The target was a YaaR family protein.

Target sequence: MVQTQDQKMKIQTLNRLIGDIEGAGQRLVRSRTFRELAKYKALVKRFVKEAVEYGLELKQSTSWNEYGQSRPLKTVETIDAKLVELSEEILNKEKSSLEILEMIGEIKGLLINLYT

Starting binder sequence: QSPAELAALKKLIKKLFKEPDVEEALRVIRQFNDADDAVDVITEAADEDPDADEDVVEEIYFIAILVFDAQQ

Modelled complex:
């Protein structure tokens, strides 16, 4: 198997984005501002885009596996649904900081699952 | 989206901080190609204008959330 410099840069980008998303999530829990919500959502969406592109690059460099294709799609749909739920809780309801932190943790787990 | 386009949009965002208007904010926010660029530019504009009214800045972020959620 041959790894390209581009694939290595993608993995480094995904690892850095995970850290950025964790930090943005902690700030969102503390502040509950639209500023921090917008930042958190933008980072998550960027991660999903990069992770899907990384998965496509692996497919082009290895044998195609249909099981791998269907799993990323379901995970992306679940992440999107969780982001909607999070936005609704920030915009329309008062949830406890613990509940928001739990939602952020669920999203992080899904993001890690998307590219591992 | 080019650096020149983003710079022009940043000037419009800074003007909104001084002269808030929901219809103009919608018009400006819709010009960004994606939420990532919009959030980055709003953040840069707010950081560069410490005198901006925080409630207005929050409203601009809220409008950005609405615009980009509607485009999904």
């Amino acid at each position: 198997m041959v790894q390209t410099q581009d694939q290595k840069m993608k993995i480094q980008t995904l690892n850095r984005l995970i850290g950025d998303i964790e930090g943005a999530g902690q700030r969102l829990v503390r502040s509950r501002t639209f500023r921090e919500l917008a930042k958190y959502k933008a980072l998550v969406k960027r991660f999903v885009k990069e992770a899907v592109e990384y998965g496509l690059e692996l497919k082009q460099s290895t044998s195609w596996n249909e099981y791998g294709q269907s799993r990323p799609l379901k995970t992306v749909e679940t992440i999107d649904a969780k982001l909607v739920e999070l936005s609704e809780e920030i915009l329309n309801k008062e949830k406890s900081s613990l509940e928001i932190l739990e939602m952020i943790g669920e999203i992080k787990g899904l993001l890690i699952n998307l590219y591992t | 989206q080019s650096p020149a386009e983003l710079a022009a949009l940043k000037k419009l965002i800074k003007k909104l901080f001084k002269e808030p208007d929901v219809e103009e904010a919608l018009r400006v926010i819709r010009q960004f190609n994606d939420a990532d660029d919009a959030v980055d530019v709003i953040t840069e504009a707010a950081d560069e204008d410490p005198d901006a009214d925080e409630d207005v800045v929050e409203e601009i972020y809220f409008i950005a959330i609405l615009v980009f959620d509607a485009q999904q």

All structures and binding outcomes described here were computational predictions, and none was measured.

The first candidate carried V39A, in the binder's third helix, and was strongly disfavored by the calculation. Val39 had rested against Ala38, Lys39 and Ala42 of the target, whereas the alanine variant could not be placed with confidence. Target alanines offer a low, nonpolar surface, and the branched valine probably filled space above it that a lone methyl group could not. The starting design remained the baseline.

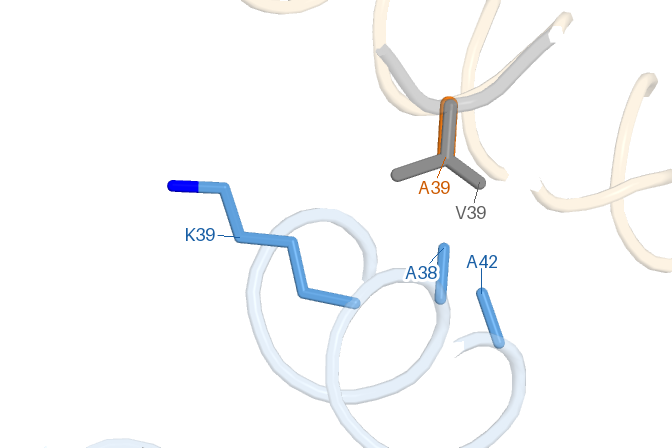
V39A laid onto the earlier pose, with the old side chain in gray, the new one in orange and target Ala38, Lys39 and Ala42 in blue. These views use one predicted model apiece and draw its polar contacts as dashes; the text follows the consensus of the predictions, so the two can differ.

Y61V, in the fourth helix, was expected to hurt binding severely. The ring of Tyr61 had lain against target Phe34 and Arg35, and with valine no reliable complex emerged. An aromatic ring suits both a neighboring ring and the long arginine side chain, and valine presumably lacked the reach and surface to replace it.

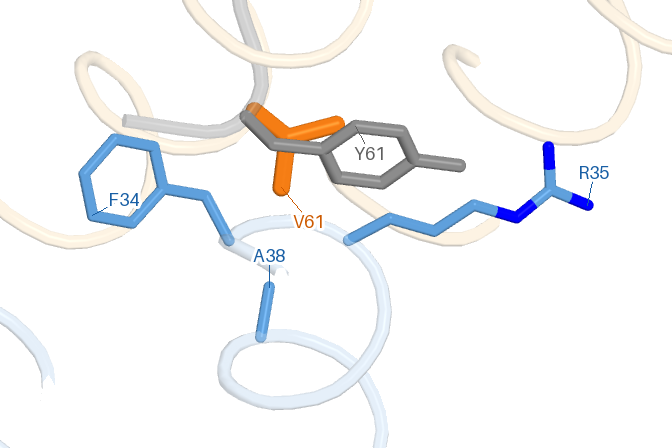
Y61V superimposed on the earlier pose, beside target Phe34, Arg35 and Ala38.

The mutation D36E, in the third helix, was favored by the calculation. Asp36 had formed a salt bridge with target Arg46, and Glu36 kept the same pairing. Because the charge was unchanged, the extra methylene may have let the carboxylate meet this basic part of the target with less strain. This candidate became the baseline.

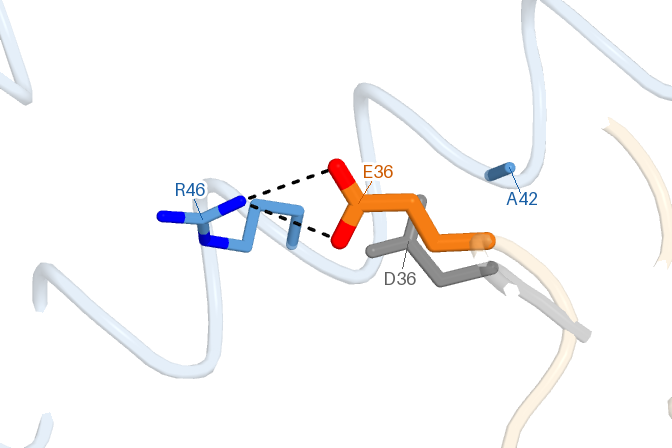
D36E with target Ala42 and Arg46.

Position 39 of the binder was varied again with V39D, which was heavily disfavored. In the baseline, valine covered target Ala38 and Lys39; aspartate left the binding mode uncertain. Although an acid might in principle pair with the lysine, the cost of stripping water from a carboxylate against a nonpolar surface probably dominated. Valine was kept.

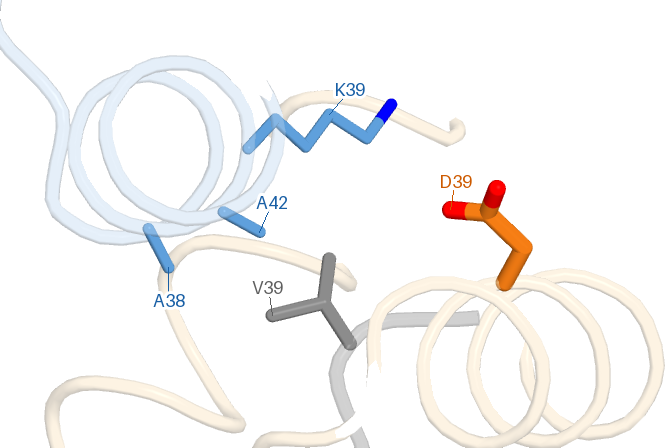
V39D laid onto the earlier pose, near target Ala38, Lys39 and Ala42.

At the binder's C-terminus, Q72W was expected to help. Gln72 had only grazed target Lys45, and tryptophan did no more despite its size, so the contacts did not explain the gain. Trp72 joined Glu36 in the baseline.

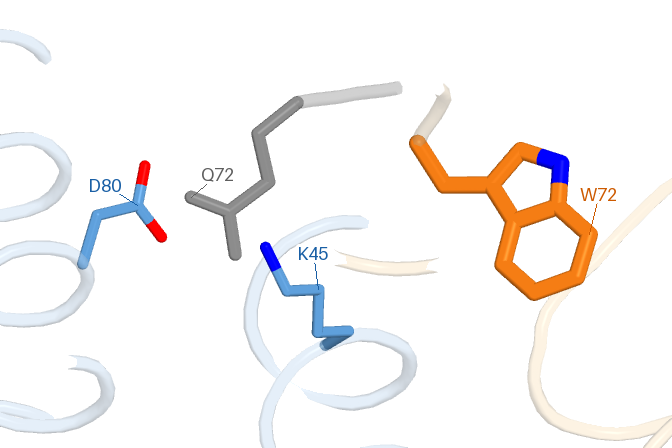
Q72W with target Lys45 and Asp80.

The next candidate, F68G in the fourth helix, was disfavored and set aside. Phe68 had made no consistent contact with the target, and the glycine merely brushed target Lys45. With no direct interaction lost, the cause may have lain within the binder, since glycine tends to destabilize helices and removing a ring can leave neighboring side chains unsupported.

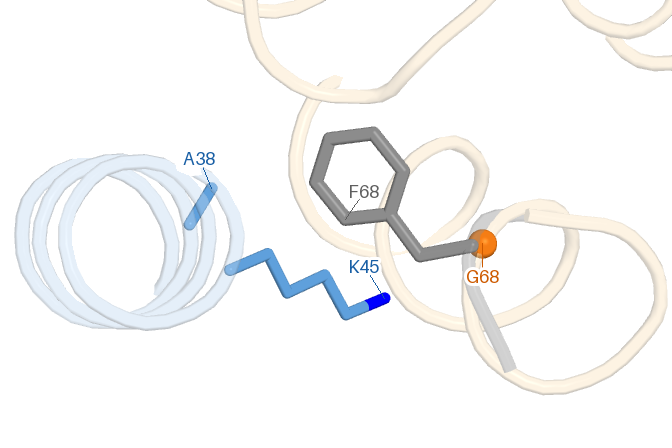
F68G with target Ala38 and Lys45.

With Y61L, the calculation predicted a large setback. Tyrosine's packing against target Phe34 and Arg35 gave way to a complex with no dependable arrangement. Leucine is larger than valine and also hydrophobic, so the two results together suggested that nonpolar bulk alone was not enough at this position.

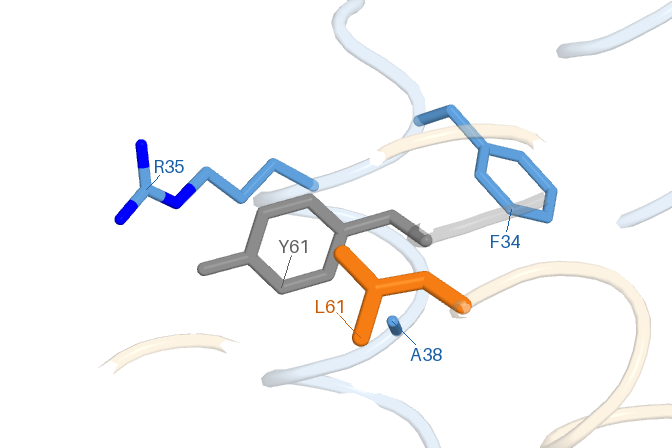
Y61L with target Phe34, Arg35 and Ala38.

Y61E placed an acid at the same site and was sharply disfavored. The binder could no longer be confidently positioned on the target. Glutamate could conceivably have paired with target Arg35, but that possibility apparently did not make up for losing the ring that lay against both Arg35 and Phe34. Tyr61 stayed in the baseline.

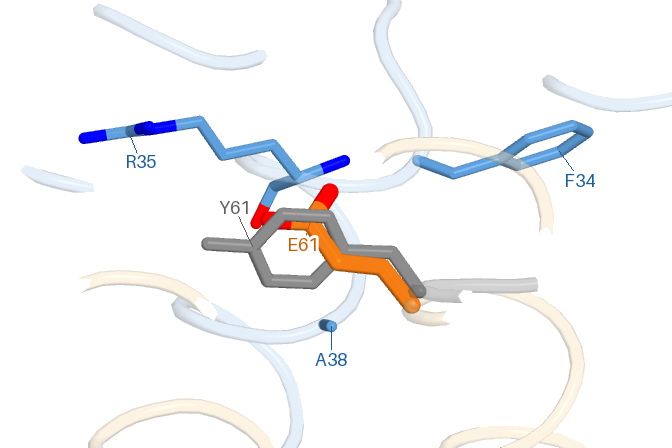
Y61E overlaid on the earlier pose, beside target Phe34, Arg35 and Ala38.

One turn along the fourth helix, I65K was expected to hurt greatly. Ile65 had occupied a hydrophobic patch formed by target Phe34, Leu37 and Ala38, and the lysine variant yielded no trustworthy binding mode. A charged amine would probably be poorly solvated there, and the nearby target Lys41 may have added repulsion.

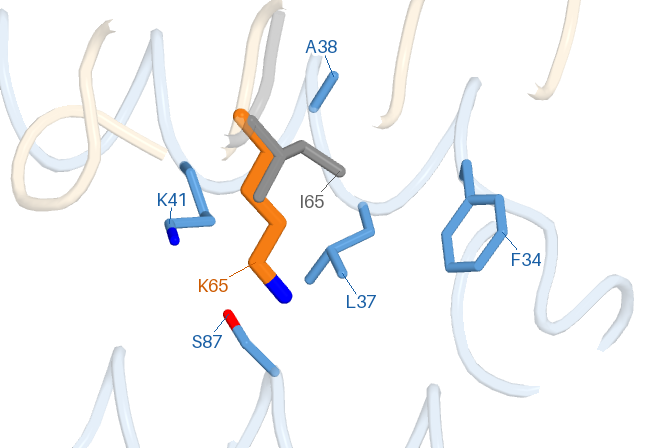
I65K laid onto the earlier pose, among target Phe34, Leu37, Ala38, Lys41 and Ser87.

I65M kept that position nonpolar, and the calculation strongly disfavored it. Methionine still touched target Phe34, Leu37 and Ala38, so no lost partner accounted for the size of the drop. Shape may have mattered as well as hydrophobicity: isoleucine is compact and branched, whereas methionine, like lysine, is long and flexible. Ile65 was retained.

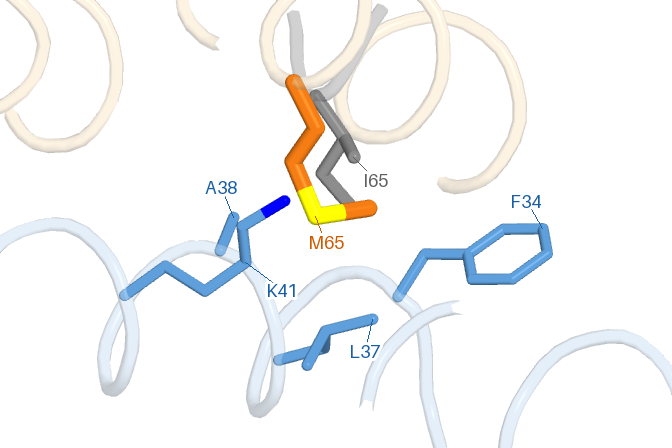
I65M with target Phe34, Leu37, Ala38 and Lys41.

Shortening an acid in the fourth helix, through E58D, was expected to hurt considerably. Glu58 had packed against target Thr33 and Phe34 while hydrogen bonding to the backbone of Phe34 and Arg35, where the start of a helix exposes amide groups well suited to a carboxylate. Aspartate preserved the hydrogen bonding and the Phe34 contact but lost Thr33. Elsewhere, binder Tyr61 gained contact with target Ala38, and binder Ile65 with target Lys41. These modest shifts did not clearly explain so large a penalty, and the mutation was not kept.

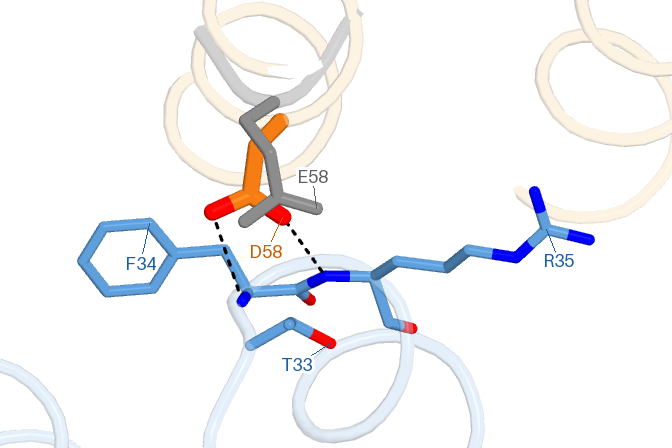
E58D with target Thr33, Phe34 and Arg35.

A candidate combining E58F, Y61F and F62D, all in the fourth helix, was heavily disfavored. The original residues had all touched target Phe34, with Phe62 also reaching target Leu91, and the variant had no convincing placement. It removed the carboxylate that bound the target backbone, deleted the tyrosine hydroxyl and put a charge against a hydrophobic surface. Any of these could have contributed, and their effects could not be separated.

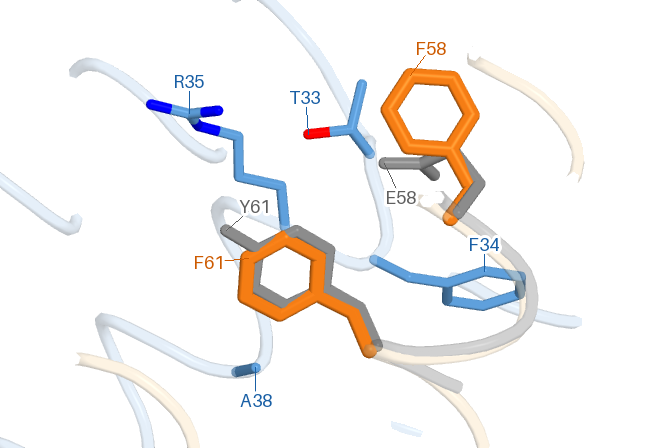
E58F and Y61F overlaid on the earlier pose, with target Thr33, Phe34, Arg35 and Ala38.

In the third helix, A35F was favored by the calculation. Ala35 had reached only target Ala42, whereas phenylalanine spread across Ala38, Lys41, Ala42 and Lys45. The small alanines and the hydrocarbon stems of the lysines plausibly formed a shallow bed for the ring. Neighboring binder residues also adjusted: Asp34 gained a salt bridge with target Lys49, and Glu36 settled against target Ala42 and Lys45 while losing its salt bridge with Arg46. Phe35 was carried forward with Glu36 and Trp72.

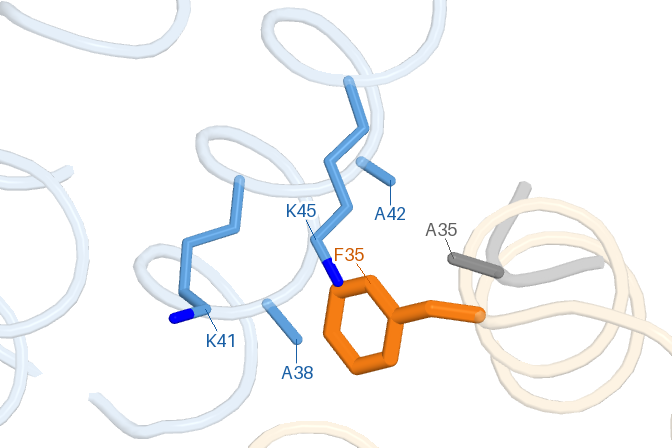
A35F with target Ala38, Lys41, Ala42 and Lys45.

Y61W enlarged the aromatic side chain at position 61 and was expected to hurt badly. Tyr61 by then contacted target Ala38 as well as Phe34 and Arg35, but with tryptophan no reliable complex was predicted. The indole may have been too wide for the site. Together with the valine, leucine and glutamate variants, this pointed to a close fit around tyrosine, which was kept.

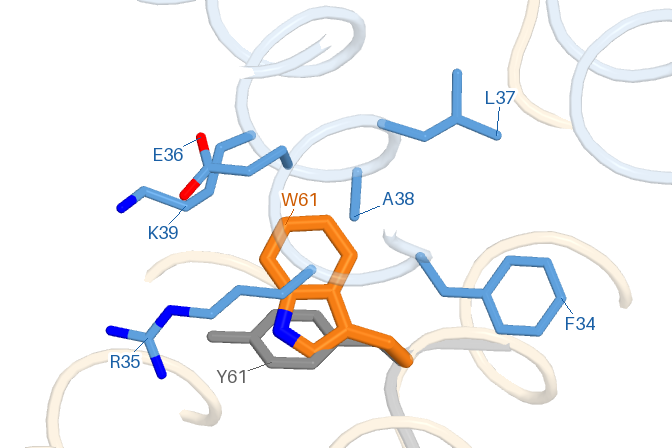
Y61W laid onto the earlier pose, beside the target stretch from Phe34 to Lys39.

E58D was then applied to the baseline containing Phe35, where it was expected to make little difference. As before, aspartate held on to target Phe34 and the backbone hydrogen bonds to Phe34 and Arg35, and gave up Thr33. Loss of the Thr33 contact was therefore not enough in itself to cause the earlier penalty, and the cost of the shorter acid seemed to depend on the rest of the binder. The baseline kept Glu58.

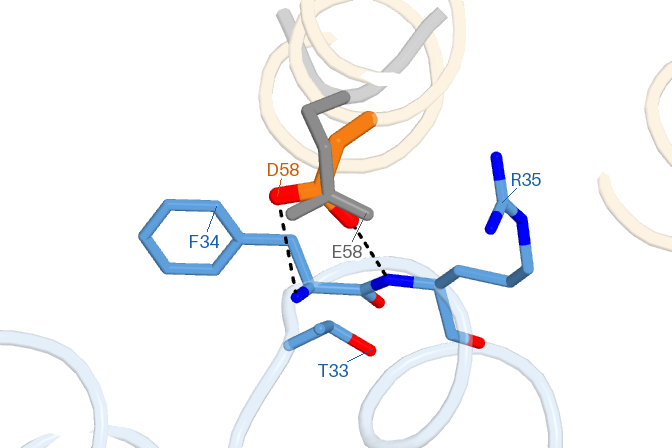
E58D beside target Thr33, Phe34 and Arg35.

The reversion E36D was strongly disfavored by the calculation. In this baseline, Glu36 lay along target Ala42, Lys45 and Arg46 and formed a salt bridge with Lys49; with aspartate, the binder's position became uncertain. Asp36 had been workable in the starting design, so the longer side chain may have become more important once Phe35 was present and the acid had changed partners.

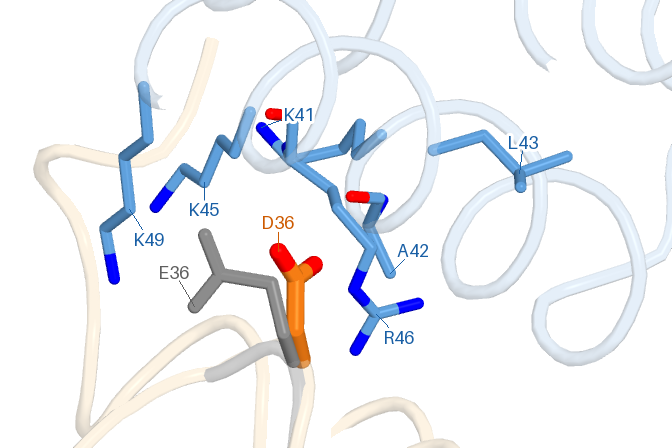
E36D superimposed on the earlier pose, with target residues including Ala42, Lys45, Arg46 and Lys49.

D40Q, one turn further along the third helix, was neither favored nor disfavored. Asp40 had formed a salt bridge with target Arg46, while glutamine made no lasting contact with the target. The pairing apparently contributed little, as is common for salt bridges that compete with water. The baseline was unchanged.

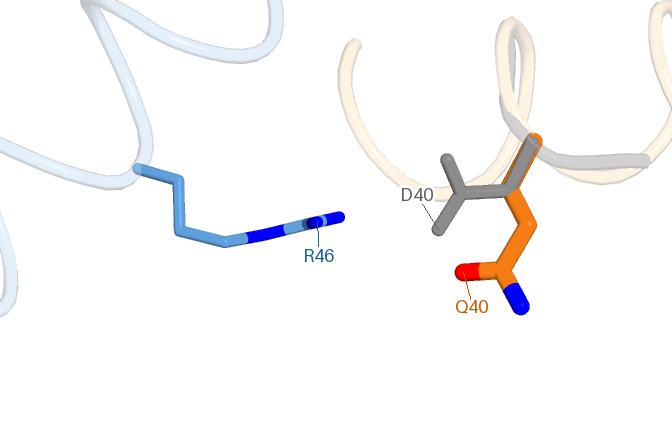
D40Q with target Arg46.

Another candidate combined D34E, in the loop before the third helix, L66K, in the fourth helix, and the terminal reversion W72Q; together they were expected to help. Glu34 maintained the salt bridge that Asp34 had made with target Lys49. Neither Leu66 nor Trp72 had been in regular contact with the target, whereas Lys66 skimmed its Leu91 and Gln72 lightly touched its Lys45, Asp80 and Val84. Binder Glu36 also gained a backbone hydrogen bond to target Arg46. A longer acid and a more polar rim may have suited the site, but no single mutation could be credited. All three entered the baseline.

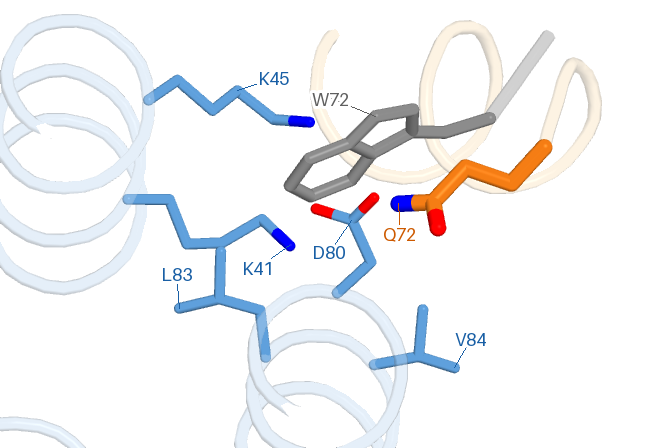
W72Q with target Lys41, Lys45, Asp80, Leu83 and Val84.

Enlarging the ring at binder position 35 with F35W was disfavored. Tryptophan covered target Ala38, Lys41, Ala42 and Lys45 just as phenylalanine had, but the adjacent Glu36 lost its packing against target Lys45 and its backbone hydrogen bond to Arg46. The indole seemingly disturbed its neighbor without reaching any new partner, making phenylalanine a better match than either the smaller alanine or the larger tryptophan.

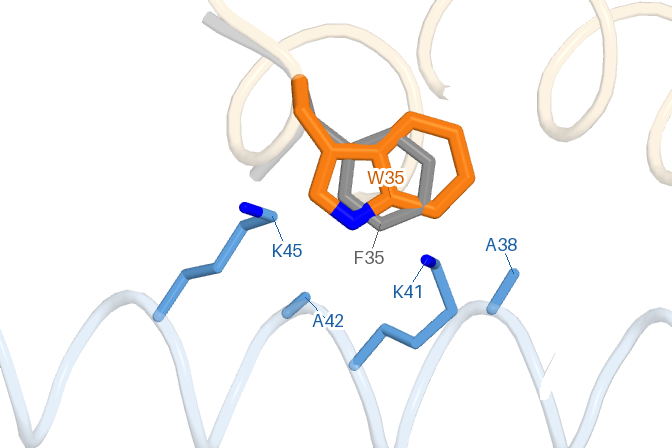
F35W with target Ala38, Lys41, Ala42 and Lys45.

The best design overall was thus the candidate that introduced D34E, L66K and W72Q. It differed from the start by D34E, A35F, D36E and L66K, was strongly favored over it by the calculation, and had a confidently predicted interface.

Final binder sequence: QSPAELAALKKLIKKLFKEPDVEEALRVIRQFNEFEDAVDVITEAADEDPDADEDVVEEIYFIAIKVFDAQQ

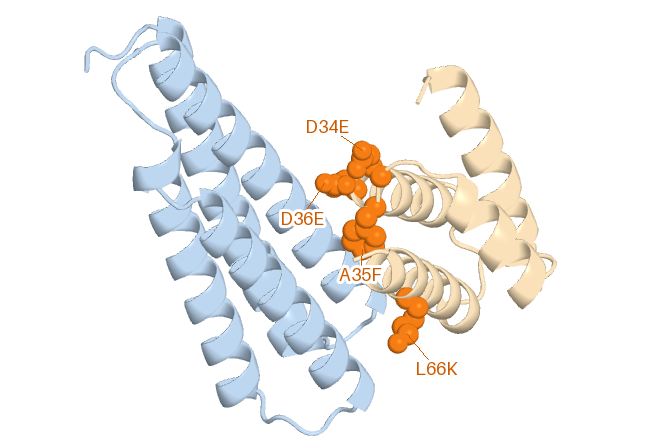
The whole final complex, with the target in pale blue, the binder in pale orange and the side chains that differ from the start as orange spheres.

Taken together, the predictions favored a binder that covered the target's surface around Phe34, Leu37, Ala38 and Ala42 with closely fitted side chains. On the third helix, this meant a phenyl ring at position 35 and a small, branched valine at 39. On the fourth, it meant tyrosine at 61 and isoleucine at 65, where every replacement tried was strongly disfavored. Binder Phe62 extended the packing to target Leu91, although it was never varied alone.

Around this core, the preferred design presented acids to the target's basic residues and exposed backbone. Glutamate was favored over aspartate at binder position 36, facing target Lys45, Arg46 and Lys49, and was the safer choice at 58, against the backbone of target Phe34 and Arg35. Binder Glu34, Asp47 and Asp69 paired with target Lys49, Arg35 and Lys41, respectively, but their individual worth was untested, and the salt bridge from Asp40 appeared dispensable. The predictions argued against placing charges in the hydrophobic core, shrinking its side chains, enlarging its rings to tryptophan or putting glycine at position 68, and against assuming that a conservative mutation would behave alike in every background.